# A nanobody at the surface of a DUF3297 family protein

The starting design is a 119-residue nanobody that sets all three CDR loops against a DUF3297 family protein from a Betaproteobacteria bacterium. Every structure and every shift in binding described here comes from computation, and none has been checked by experiment.

Target sequence: MTEPTEKPALPDHLSADPRSPHHHPAIFEHDIGIRLNDKERNDVEEYCISEGWVKVPVGNSRDRKGNPLTIKLKGKVEAYYR

Starting nanobody: QVQLQESGGGLVQAGGSLRLSCAASGSISHALRDGWYRQAPGKLRELVAAIYIFGGTEYADSVKGRFTISRDNAKNTVYLQMNSLKAEDTAVYYCNAEIFDEYGKYDYWGQGTQVTVSS

This is the structural model for those sequences.
Amino acid sequence: MTEPTEKPALPDHLSADPRSPHHHPAIFEHDIGIRLNDKERNDVEEYCISEGWVKVPVGNSRDRKGNPLTIKLKGKVEAYYR
Amino acid sequence: QVQLQESGGGLVQAGGSLRLSCAASGSISHALRDGWYRQAPGKLRELVAAIYIFGGTEYADSVKGRFTISRDNAKNTVYLQMNSLKAEDTAVYYCNAEIFDEYGKYDYWGQGTQVTVSS
């Protein structure tokens, strides 16, 4: 019996940065939603559910070398497949 | 380096439909944000639609209900389905992506594709 291919479980900690040990490319083949304190955020670059934070960019002034400032926003984090 | 290539533009009658494609090639990482922008002569470039890695979609008010952005991650391609086209939709359409790669986070633009809506 062949098991069907399924979406991976969403991890507790996930980063969009491919250099991160928390980066999981197979997860990003699917559409993912993130809420912080029950409000959807589009600007998340990394989340941790158990520690209760998301990383977001600070401002919009990053150069083409890719060195943006980020901050952690604390709160209730929910991740889901759309 | 990532290169973005638009396709699907052209001449269409009002009320018609077009589908734009934006194919990404090169050293590919996941896009944090893919977007379609447009610029008509004498006007500023404006956001039409965006789709986010961790979020939903956004649309300009002028296109809501008529345009749909979508993404095929297996093909590294973003689409803009444009229905019920109006003369006001005539513009050069540009795709844009904010992408992480192994060297950092970068903003990429396509060359643009012309959409002309005749009445």

Numbering runs sequentially along each chain, without an antibody scheme, and residues are the binder's unless marked as the target's. F54 of CDR2 sits among target L14, F28, I32, I34, V44, E45 and Y47. Nearby, H30 and I53 touch target F28, and L32 touches target E45. In CDR3, F100 covers target A16, D17 and P18, while K105 forms a salt bridge with target E45 and leans on target P68.

## The edges of the interface

The first step tests S29→M/F100→Y/E102→V; the predicted verdict is inconsequential. M29 rests on target P18, which serine only grazed, while Y100 keeps target D17 and P18 but gives up A16. V102, like the glutamate, hardly reaches the target. These small changes may cancel, and the starting design remains the running best.

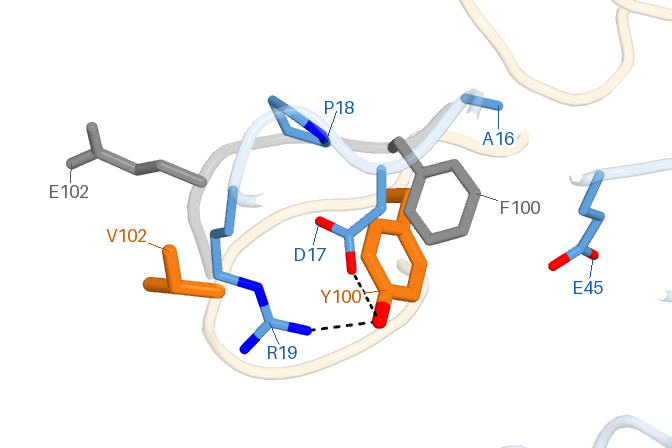
F100→Y/E102→V near target A16, D17, P18 and R19, with old side chains gray, new ones orange and target residues blue. These views use one predicted model apiece and draw its polar contacts as dashes; the text follows the consensus of the predictions, so the two can differ.

In the model, K105→T renders the binder less sticky toward the target. Threonine is short and neutral, so it cannot reproduce the lysine's salt bridge to target E45, and the variant finds no reliable placement. In this design, nothing seems to make up for that loss. K105 stays.

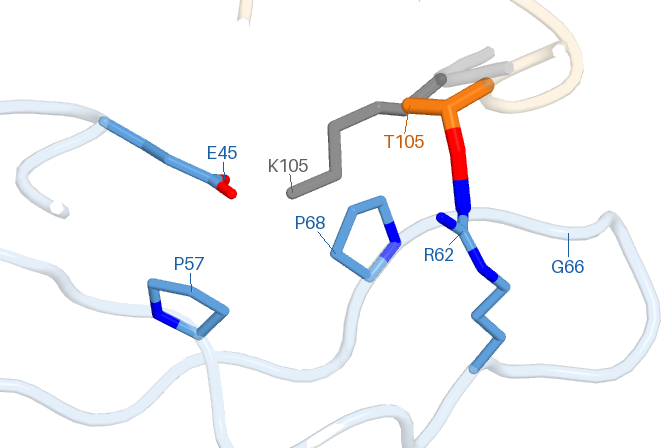
K105→T with target E45, R62, G66 and P68.

The predicted effect of Y52→W on binding is neutral. Tyrosine lies against target N42, and the larger indole extends to target D43 as well. More aromatic surface apparently earns little on this polar loop, and the edit is not kept.

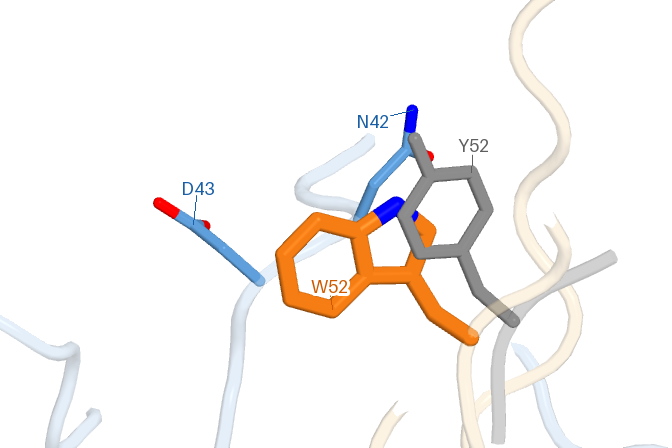
Y52→W beside target N42 and D43.

## The hydrophobic patch and its flanks

With L32→M/F54→W/K105→T, the modelled complex seems far more loosely bound, and its arrangement becomes uncertain. The edits disturb the leucine against target E45, the phenylalanine in the hydrophobic patch and the salt bridge. Tryptophan may be too large for the patch, but its share is unknown, since K105→T already hurts alone. All three are dropped.

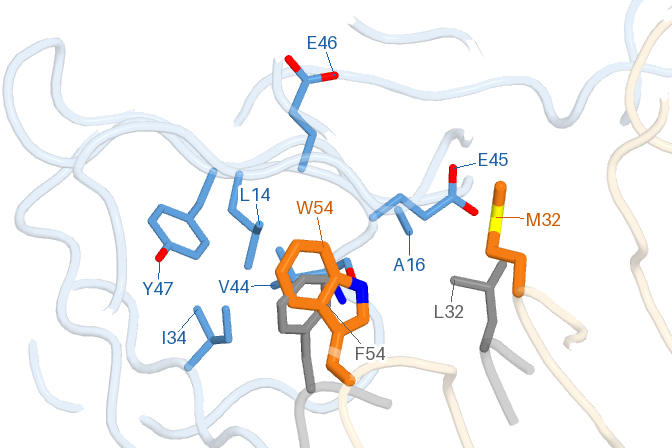
L32→M/F54→W among target L14, I34, V44, E45 and Y47.

Bottom line on G56→N/Y106→F/D107→A: poorer predicted binding, with no trustworthy pose. G56 only brushes target N42, and neither Y106 nor D107 holds a lasting contact, so the contacts do not explain the loss. A change in loop shape is one possibility. The running best stands.

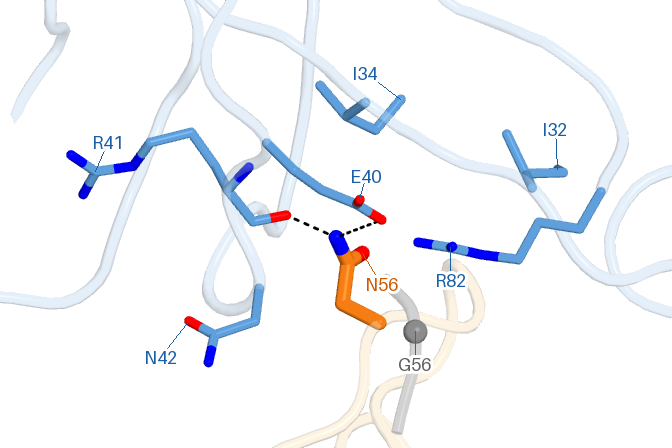
G56→N near target E40, R41, N42 and R82.

Next comes S29→K/F100→L/K105→R; the computed verdict is inconsequential. K29 makes no stable contact, and L100 retains only target D17 from the phenylalanine's footprint. R105 preserves the bridge to target E45 and adds contact with target R62, although that brings two positive charges close together. None is carried forward.

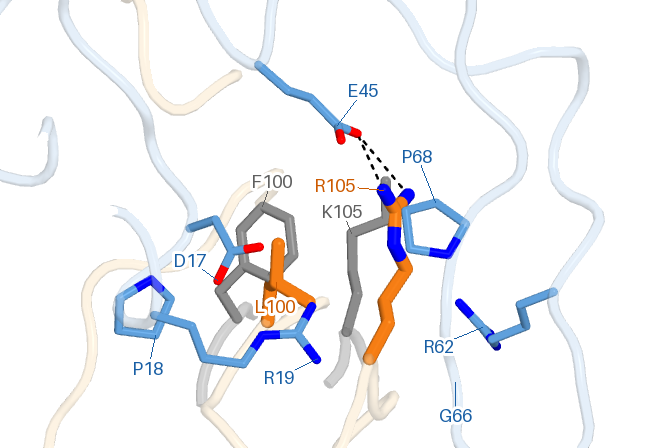
F100→L/K105→R with target D17, P18, E45, R62 and P68.

## CDR3 and the loop around target R62

E98→L is predicted to make the binder stickier toward the target. Neither side chain contacts the target consistently, and the only new interaction is a hydrogen bond from H30 to target E29. The benefit is therefore probably indirect, perhaps because leucine helps settle the base of CDR3. This variant becomes the running best.

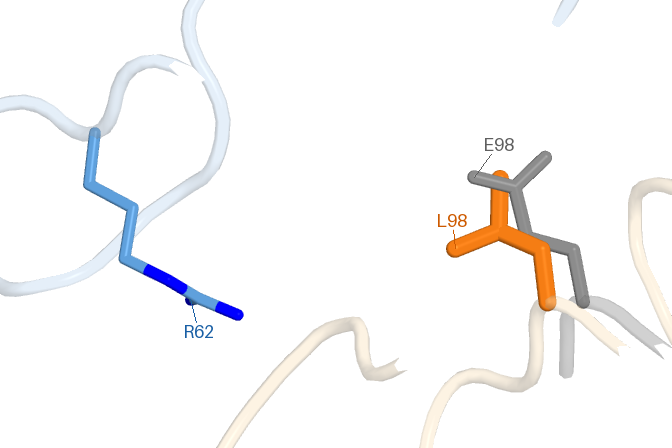
E98→L shown with target R62.

The computed effect of F54→W/F100→K/K105→S on binding is strongly negative, and no dependable pose emerges. The edits enlarge the central ring, put a charge where phenylalanine covered target A16 to P18, and remove the bridge to target E45. Both variants containing W54 fare badly, but both also lack K105, so the causes remain entangled. The set is discarded.

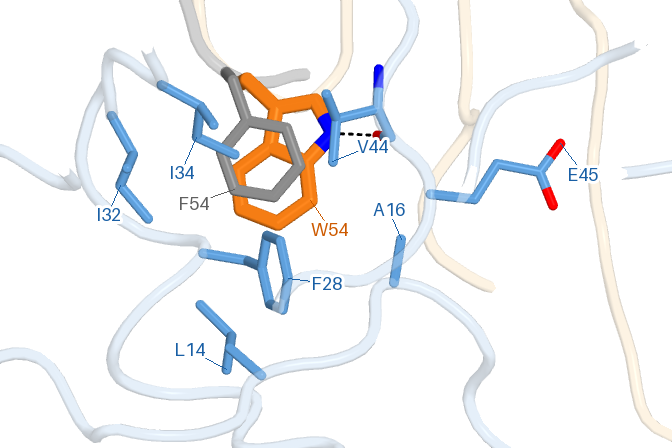
F54→W among target L14, F28, I32, I34 and V44.

With K105→R, the modelled complex seems just as tightly bound. Arginine keeps the salt bridge to target E45 and hydrogen-bonds to the backbone of target P68, but again approaches the like charge of target R62. Either long cation seems able to serve here, and lysine is retained.

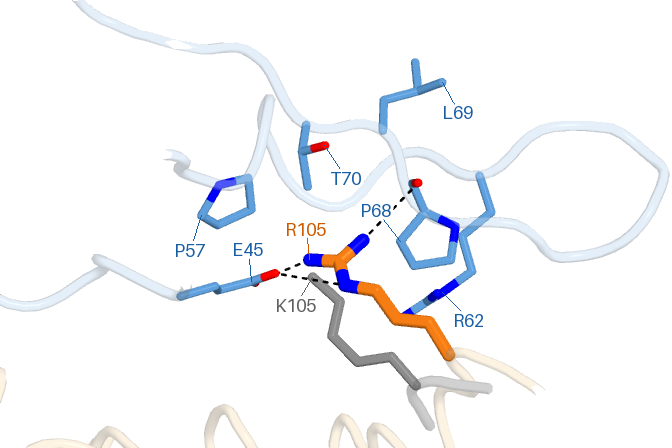
K105→R with target E45, R62 and P68.

Bottom line on Y52→N/E102→Y/K105→T: greatly improved predicted binding. N52 trades the tyrosine's contact with target N42 for a hydrogen bond to the backbone of target V44, while Y102 just reaches target R19. T105 gives up target E45 and nestles against target G66 and N67, hydrogen-bonding to N67 and, backbone to backbone, to target K65. L98 now meets target R62.

The threonine that hurt the starting design thus finds new partners, which suggests that its value depends on the surrounding residues. No single edit can take the credit, and all three enter the running best.

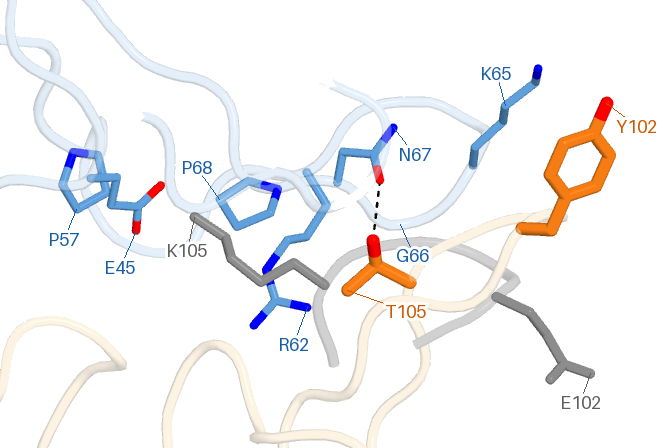
E102→Y/K105→T with target E45, R62, K65, G66 and N67.

## CDR2 beside target N42

The following step tests G56→Y/G104→S/D107→S; the predicted verdict is severely detrimental. Y56 spreads over target G33, E40, R41, N42 and R82, making new hydrogen bonds, and S104 bonds to the backbone of target K65. However, N52 loses its bond to target V44, F54 loses target L14 and Y47, and the salt bridge that D107 had formed with target R62 disappears. New peripheral contacts seem to come at the expense of the central fit, and the edits are dropped.

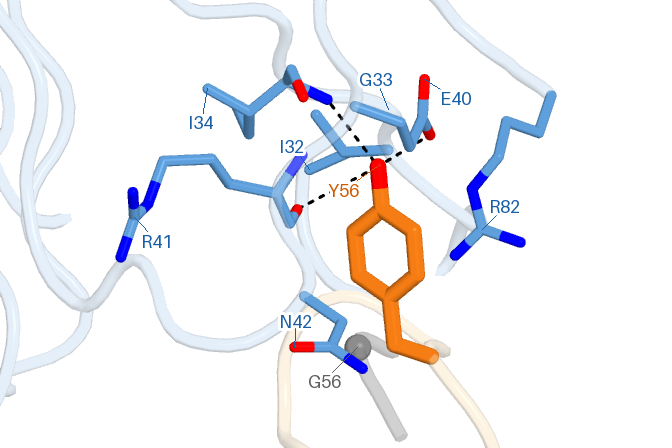
G56→Y among target G33, I34, E40, R41, N42 and R82.

In the model, G56→H renders the binder much less sticky toward the target, leaving its position unresolved. This edit isolates the glycine, which only skims target N42 and R82. Together with the asparagine and tyrosine variants, it suggests that CDR2 needs the small size or backbone freedom of glycine. G56 stays.

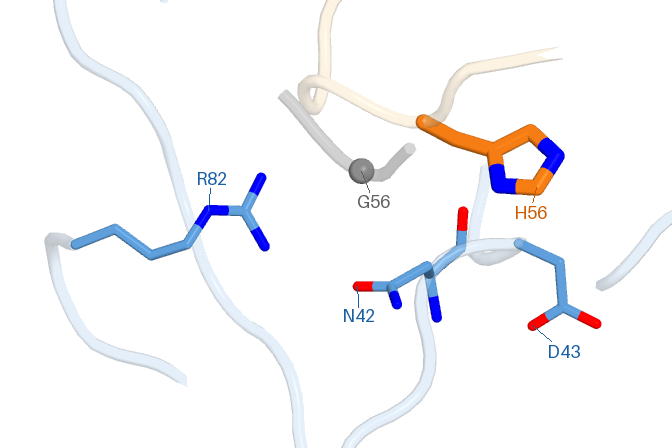
G56→H near target N42, D43 and R82.

The predicted effect of T57→D/E58→T/F100→L on binding is positive. T58 settles against target N42 and D43, where glutamate made no lasting contact and may have been repelled by the aspartate. D57 remains marginal, and L100 keeps target D17 and P18. Elsewhere, R33 takes up a salt bridge with target E45, while R71 loses its bridge to target D31 and T105 loses part of its hold. The individual contributions cannot be separated, and the trio joins the running best.

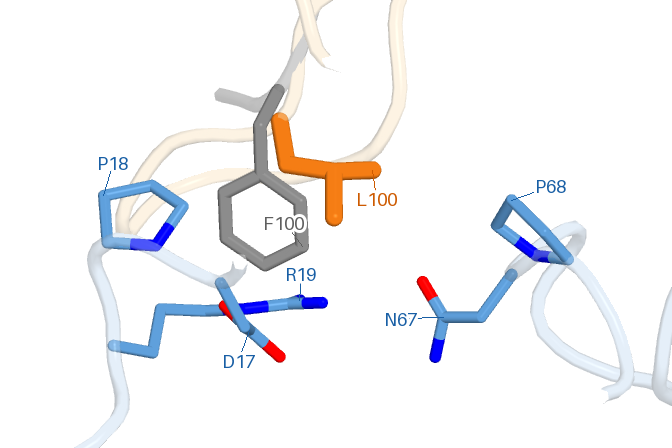
F100→L beside target D17, P18 and R19.

## Around target R62 and E45

With L98→E, the modelled complex seems far more loosely bound and has no well-defined pose. This reversal removes the leucine lying against target R62. Glutamate might be expected to pair with that arginine, yet both direct comparisons favor leucine, possibly for its packing or its influence on CDR3. L98 is kept.

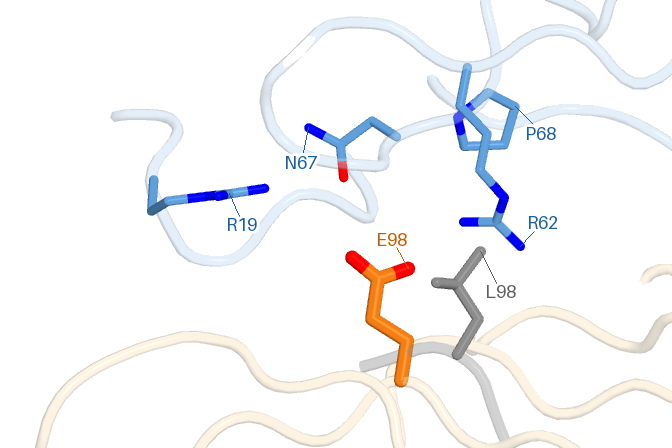
L98→E with target R19, R62, N67 and P68.

Bottom line on R33→H/N52→D/D101→P: much poorer predicted binding, with the placement in doubt. Histidine is shorter than R33 and mostly neutral, a poor substitute in the bridge to target E45. D52 lacks the asparagine's hydrogen-bond donor and brings negative charge to an acidic stretch, while proline constrains CDR3 at a position that scarcely meets the target. Any of these could contribute, and none is kept.

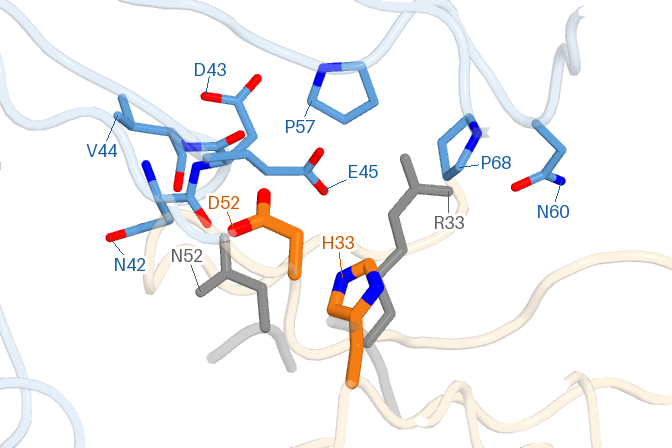
R33→H/N52→D with target D43, V44, E45 and P57, the variant laid onto the earlier design's pose.

Another step tests R33→K/G55→S/G56→S; the computed verdict is strongly detrimental, again without a credible pose. Lysine keeps the charge but may not match the arginine's fit against target E45, P57 and P68. The serines replace two glycines that hardly contact the target. The result agrees with the other substitutions of G56, without showing which edit dominates, and the running best is unchanged.

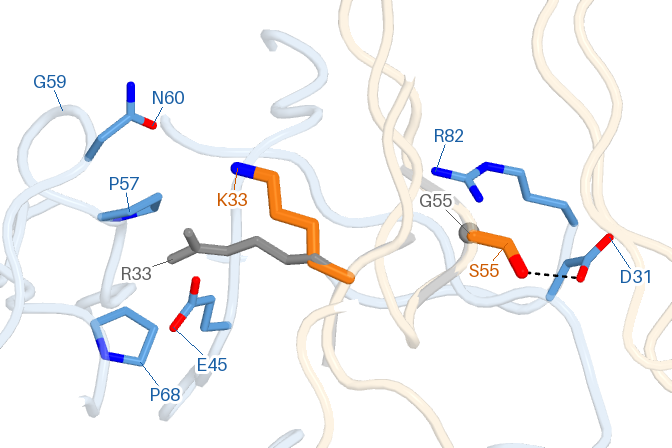
R33→K/G55→S with target D31, E45, P57, P68 and R82.

## The whole interface

The best design overall carries Y52→N/T57→D/E58→T/E98→L/F100→L/E102→Y/K105→T. It is predicted to bind far better than the start, and its interface is modelled with confidence.

Final nanobody: QVQLQESGGGLVQAGGSLRLSCAASGSISHALRDGWYRQAPGKLRELVAAINIFGGDTYADSVKGRFTISRDNAKNTVYLQMNSLKAEDTAVYYCNALILDYYGTYDYWGQGTQVTVSS

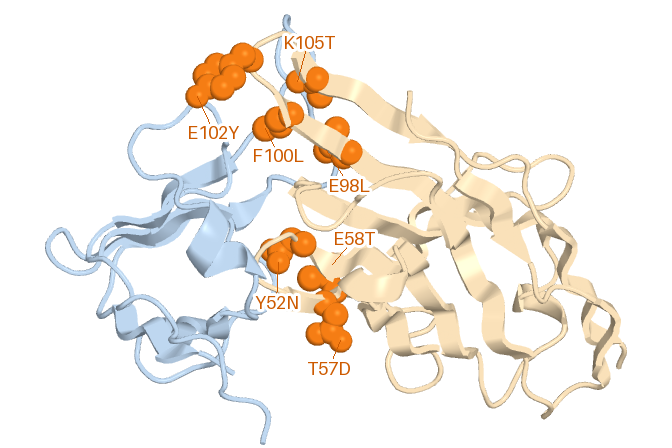
The final complex, with the target pale blue, the binder pale orange and side chains that differ from the start as orange spheres.

The predictions favor a phenylalanine at 54 in the hydrophobic patch around target L14, F28, I32 and I34, flanked by I53. Beside it, they favor the small polar N52, bonding to the backbone of target V44, and a neutral T58 by target N42 and D43. Target E45 has a positive partner in both the starting and final designs, first K105 and later R33. In CDR3, the favored combination sets L98 and the acidic D107 against target R62, leucine or an aromatic residue at 100 over target P18, Y102 by target R19, and T105 at target N67.

The predictions disfavor any tested side chain at 56, glutamate at 98, and removing the charge at 105 with no compensating change. Tryptophan at 54 and replacements of R33 also warrant caution, though they were tested only alongside other edits. Extra contacts at the rim appear to be a poor trade when they disturb the seating of F54 and N52.